Designing a minibinder against a Bacteroidota tRNA methyltransferase

How does a small helical protein cover exposed hydrophobic side chains while satisfying the charges and backbone groups beside them? That is the problem on our target, tRNA1(Val) (adenine(37)-N6)-methyltransferase from Bacteroidota, where a phenylalanine-bearing loop adjoins a helical surface dotted with glutamates. All effects on binding are estimated from modelled structures, and none has been tested experimentally.

The target sequence is: MKNALFRFKQFQIDQSKSAMKIGTDGVLLGAWTSVNSKPKTILDIGSGTGLIALMLAQRTASPIIKAIEIEEDAAAEAAANFKDSPWSDRLELIHADILNYTQKSIETFDLIVSNPPFFTAPFKVSEDSRSTARDNNHLPYEDLFSCVDQLLNAAGSFSMVCPFEYRNMLVKLGLEQNLHIVQELHVKGTSMSSFKRILMRFEKTKSSLLTEELILEESRHQRTSEHQQLVQDFYL

The starting binder is: MERRLTPRERRLRAAFERRFAGMNPKELNAFFVAFVSNNEDGDSEDDRIRTRIFIDVYFAFYERHRRDRRRRRRRRRRRRRRR

The binder has 83 residues, so any number above 100 here belongs to the target. Binder helix 2 lies mainly along the target loop from F119 to V125, while helix 3 reaches F123 and the surface from E165 to E176. This is our current lead, and each design is made from, and compared with, the lead of the moment.

We begin with F32L+R66H+R73K, and predicted binding is greatly reduced. In the lead, binder F32 rests against target P122 and Y166, R66 pairs with E142 and E176, and R73 pairs with E127. The variant cannot be placed reliably, so we can only suspect that lost aromatic surface or salt bridges matter.

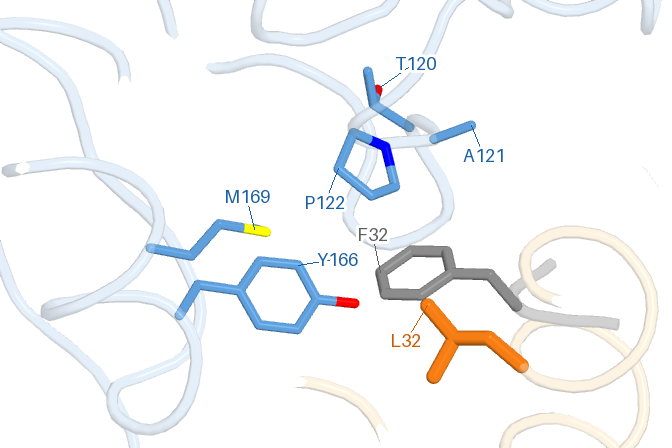
F32L is shown with the old side chain in gray, the new one in orange, and target T120, A121, P122, Y166 and M169 in blue. The close-ups each come from a single predicted structure, whose polar contacts are dashed; some don't hold up in repeat predictions, and the text doesn't count them.

K26R+R52I is predicted to bind better. Binder R52 only grazed target E165, whereas isoleucine settles against it; position 26 gives up its contact with V125. The binder also shifts, bringing Y62 to target H138 and L139 and taking N29 off the loop, so neither change alone can be credited. Both enter the current lead.

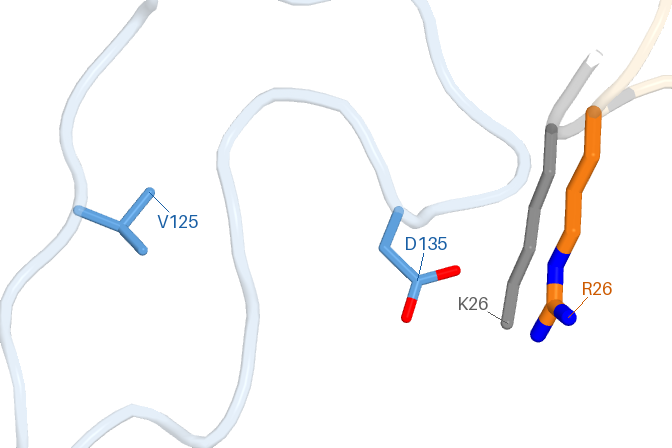
K26R is shown with target V125 and D135.

With F59Y+R69S, the modelled interaction gets stronger. Binder Y59 keeps the ring against target M169 and K172, trades L173 for F123, and adds a hydrogen bond to E176, plausibly suiting the border between nonpolar and charged surface. Position 69 has little contact either way. Another shift returns N29 to the loop and moves Y62 off H138 and L139. We carry both changes forward.

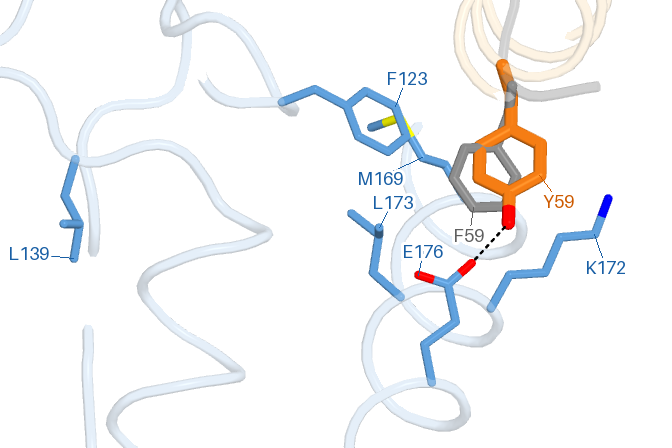
F59Y is shown among target F123, M169, K172, L173 and E176.

R48W+Y59I+E63K is expected to be a much weaker binder. Tryptophan touches target F164 and E165, as arginine did, and K63 turns a repulsion with target E176 into a salt bridge. However, I59 loses K172 and the hydrogen bond to E176, and binder R66 loses its own bridge to E176. Those losses may outweigh the new charge pair.

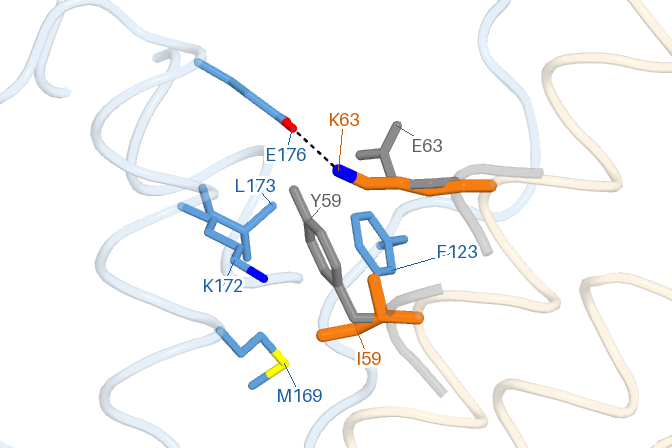
Y59I+E63K is shown with target F123, M169, K172 and E176.

S37G+Y58R is predicted to be strongly deleterious, and the model finds no dependable placement. Binder Y58 had been nestled against target P122, F123 and M169, a nonpolar setting that probably suits arginine poorly. S37 hardly reached the target, but glycine could loosen helix 2.

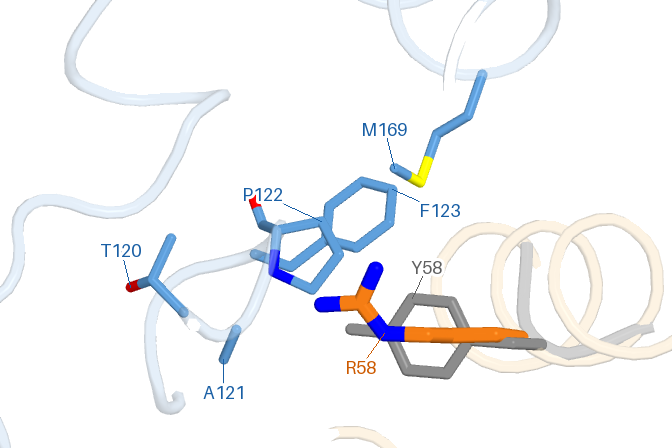
Y58R is laid onto the earlier design's pose, beside target P122, F123 and M169.

For V36Q+Y62F, the modelled interaction gets much weaker. Binder Q36 still meets target F119 and Y166 and even hydrogen-bonds to Y166. F62 stays on F123 but, lacking a hydroxyl, loses the bond to the K124 backbone. Binder F32 and V33 also lose some packing, so the new hydrogen bond apparently cannot cover the cost.

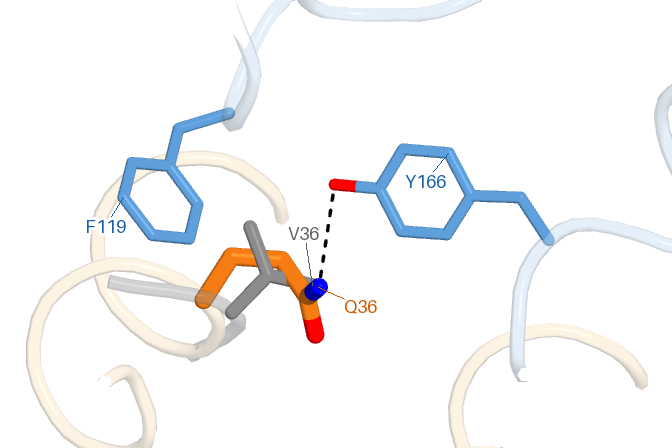
V36Q is shown with target F119 and Y166.

V33Y+R48Y is predicted to bind far worse. In the lead, the compact binder V33 fits against target F119, T120 and A121, and R48 lies on F164 and E165. Tyrosine may fit poorly at either site, though the variant's position is too uncertain to tell.

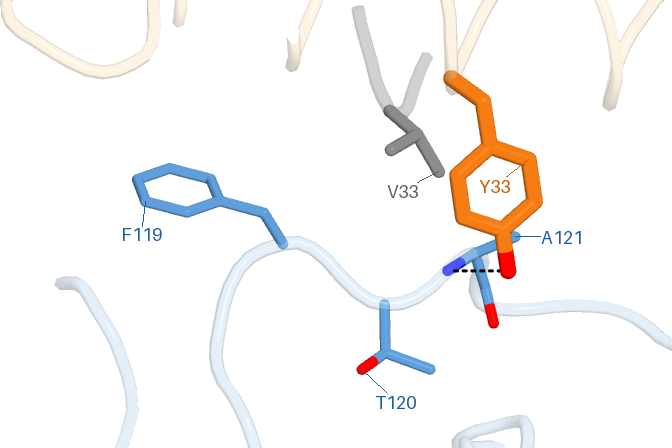
V33Y is shown with target F119, T120 and A121.

Next comes G42A+R48Q, and predicted binding is improved. Where binder R48 simply leaned on target F164 and E165, glutamine hydrogen-bonds to E165 and the F195 backbone. An amide can both donate and accept, which seems to suit this polar corner. A42 only brushes target S194, but may stiffen its own loop. Both changes join the current lead.

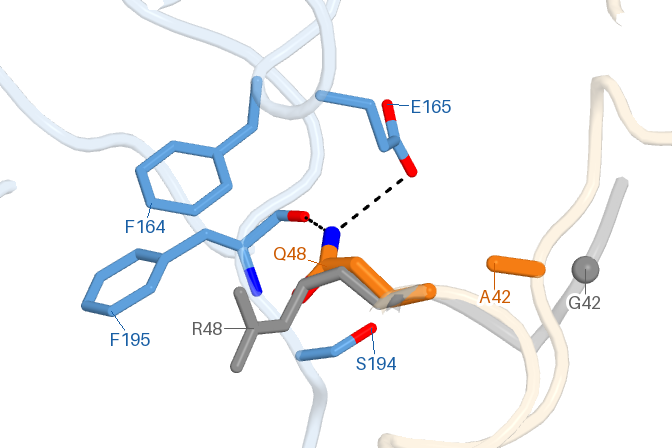
G42A+R48Q is shown with target F164, E165, S194 and F195.

Y59F+R66K leaves predicted binding essentially unchanged. Binder F59 loses the hydrogen bond to target E176 but gains M169. K66 leaves F123 but bridges to E142 as well as E176. The trades may cancel, and the lead keeps Y59 and R66.

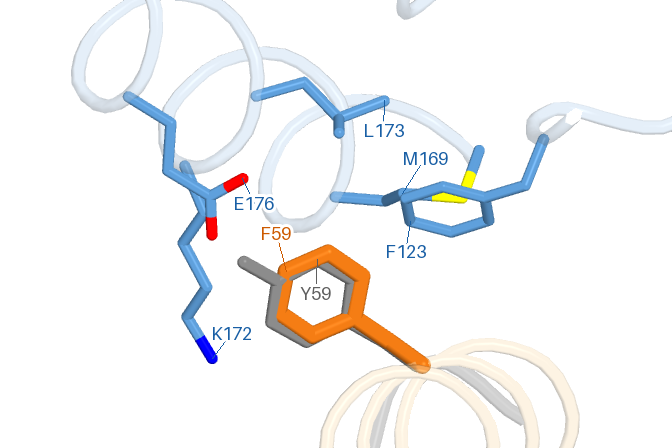
Y59F is shown among target F123, M169, K172, L173 and E176.

With P25A+I55L, predicted binding is sharply reduced. Binder position 25 stays marginal, while L55 retains target E165 and Y166 but misses M169. Binder V33 also lets go of T120 and A121, despite gains elsewhere. Isoleucine's branching may fit better, although removing proline could also alter helix 2.

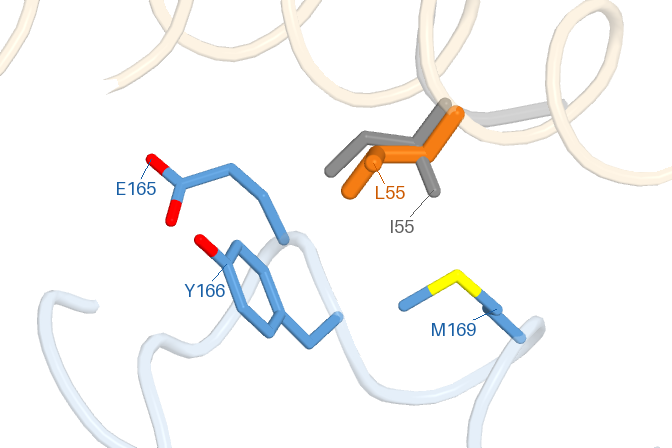
I55L is shown with target E165, Y166 and M169.

R26F+S37I is expected to be a weaker binder. Like arginine, F26 scarcely reaches target V125. I37 gains contact with F119, but binder Y59 loses L173 and R66 loses F123. These contacts offer no clear explanation.

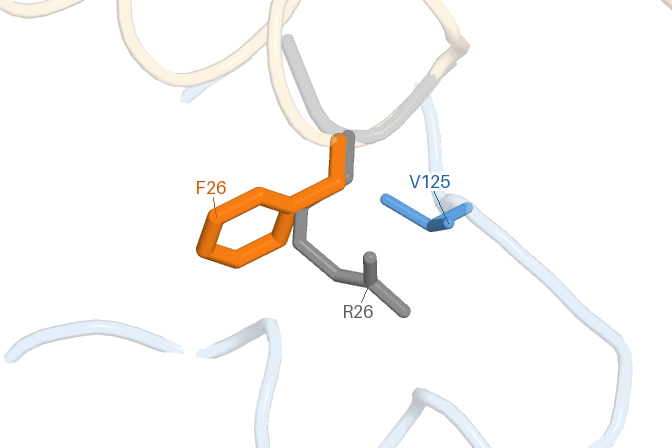
R26F is shown with target V125.

Now take N29M+R66K+R78G, for which predicted binding is greatly reduced. In the current lead, binder N29 touches target A121 and hydrogen-bonds to the F123 backbone, R66 meets F123 and E176, and R78 has no lasting contact. The variant's placement is too uncertain to reveal new contacts. Since R66K was tolerated alongside Y59F, losing the asparagine is a plausible cause, though glycine could also fray helix 3.

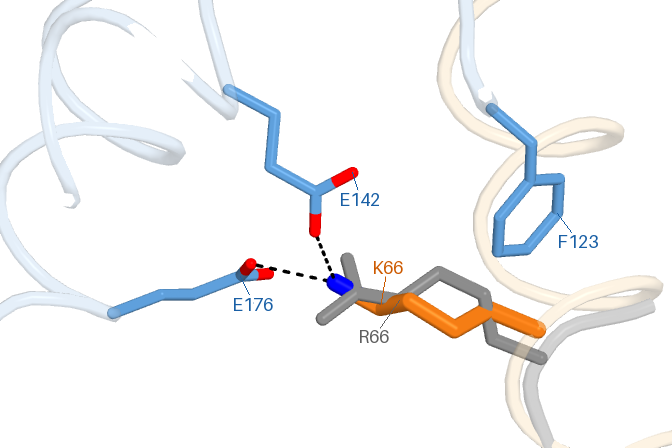
R66K is shown with target F123, E142 and E176.

P25F+R26M+R73Y is predicted to bind worse. Binder M26 now lies against target V125, but neither new aromatic ring finds a firm partner. Meanwhile binder Y62 loses its bond to the K124 backbone and R66 leaves F123, which may account for the decline.

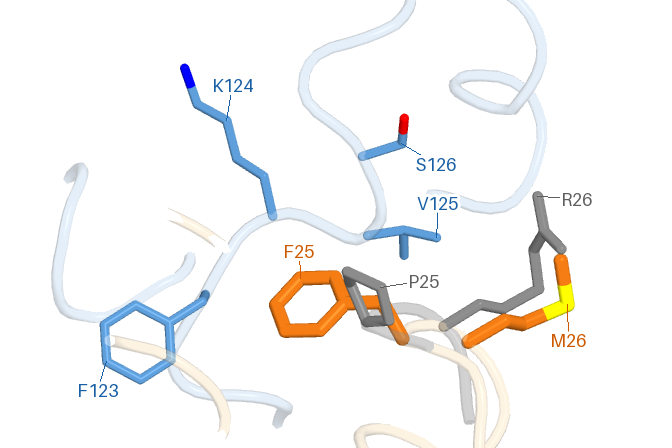
P25F+R26M is shown beside target F123, K124, V125 and S126.

S37K+E63Q+R67A is predicted to be beneficial. Binder E63 had placed a negative charge near target E176, and glutamine replaces that likely repulsion with a hydrogen bond. K37 reaches target F119, which serine only skimmed, and position 67 stays off the interface. Either new contact could contribute, and all three changes pass into the current lead.

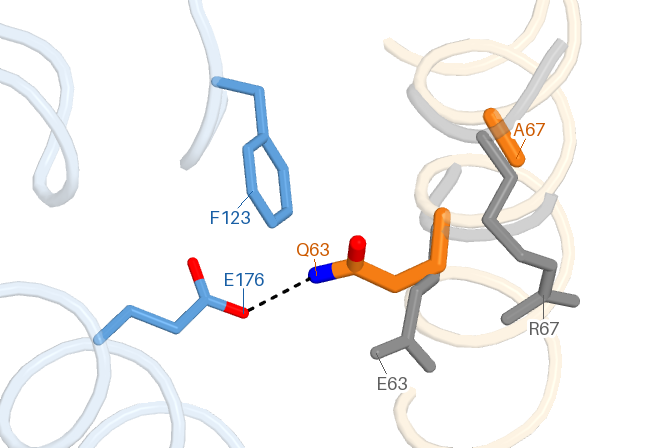
E63Q+R67A is shown with target F123 and E176.

For N29M+V36M, the modelled interaction gets far weaker. Binder M29 touches target A121 and V125 but cannot reproduce asparagine's hydrogen bond to the F123 backbone. M36 keeps Y166 and loses F119, while binder F32 and V33 shed contacts too. The longer side chains appear to disturb the seating of helix 2, and gains along helix 3 do not compensate.

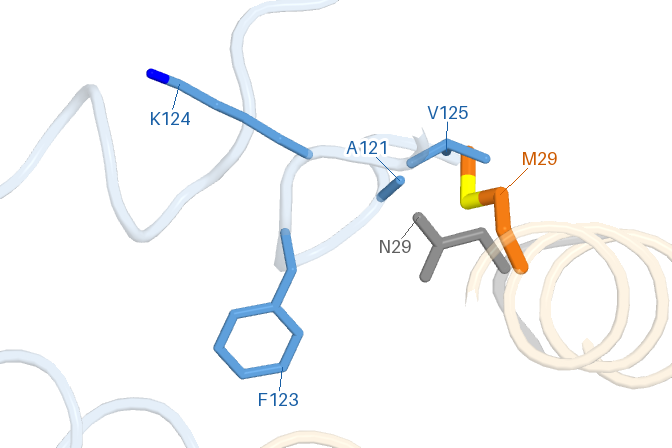
N29M is shown with target A121, F123, K124 and V125.

The best design overall therefore carries K26R+S37K+G42A+R48Q+R52I+F59Y+E63Q+R67A+R69S. It is predicted to bind far better than the start, with a confidently modelled interface.

Its sequence is: MERRLTPRERRLRAAFERRFAGMNPRELNAFFVAFVKNNEDADSEDDQIRTIIFIDVYYAFYQRHRADSRRRRRRRRRRRRRR

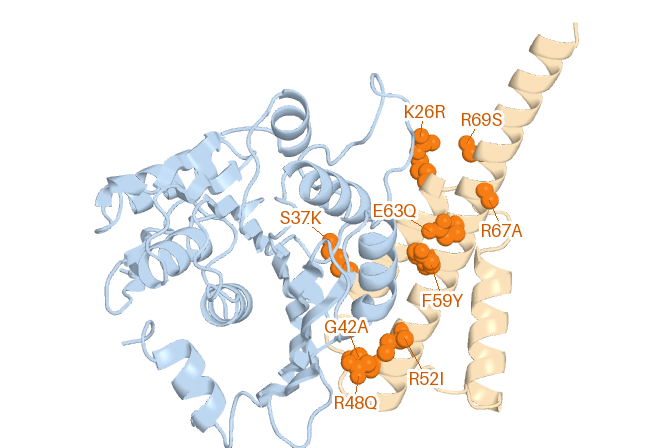
The final complex is shown with the target in pale blue, the binder in pale orange, and side chains that differ from the start as orange spheres.

So what does this target want? Because the changes came in groups, preferences at single positions are inferences. On binder helix 2, the predictions favor an aromatic F32 against target P122, Y166 and M169, compact valines at 33 and 36 beside F119, and N29 bonded to the F123 backbone. On helix 3, they favor branched I52 and I55 against target E165, and aromatic rings at 58, 59 and 62 around F123, with Y62 also bonding to the K124 backbone. Position 59 appears to accept tyrosine or phenylalanine.

Around that core, the predictions favor glutamines at binder positions 48 and 63 facing target E165 and E176, and a positive charge at 66 for E142 and E176. They argue against an acid beside E176, a charge at 58, large rings at 48, bulkier replacements for the two valines, and added aromatics at the fringe, where they find little to touch.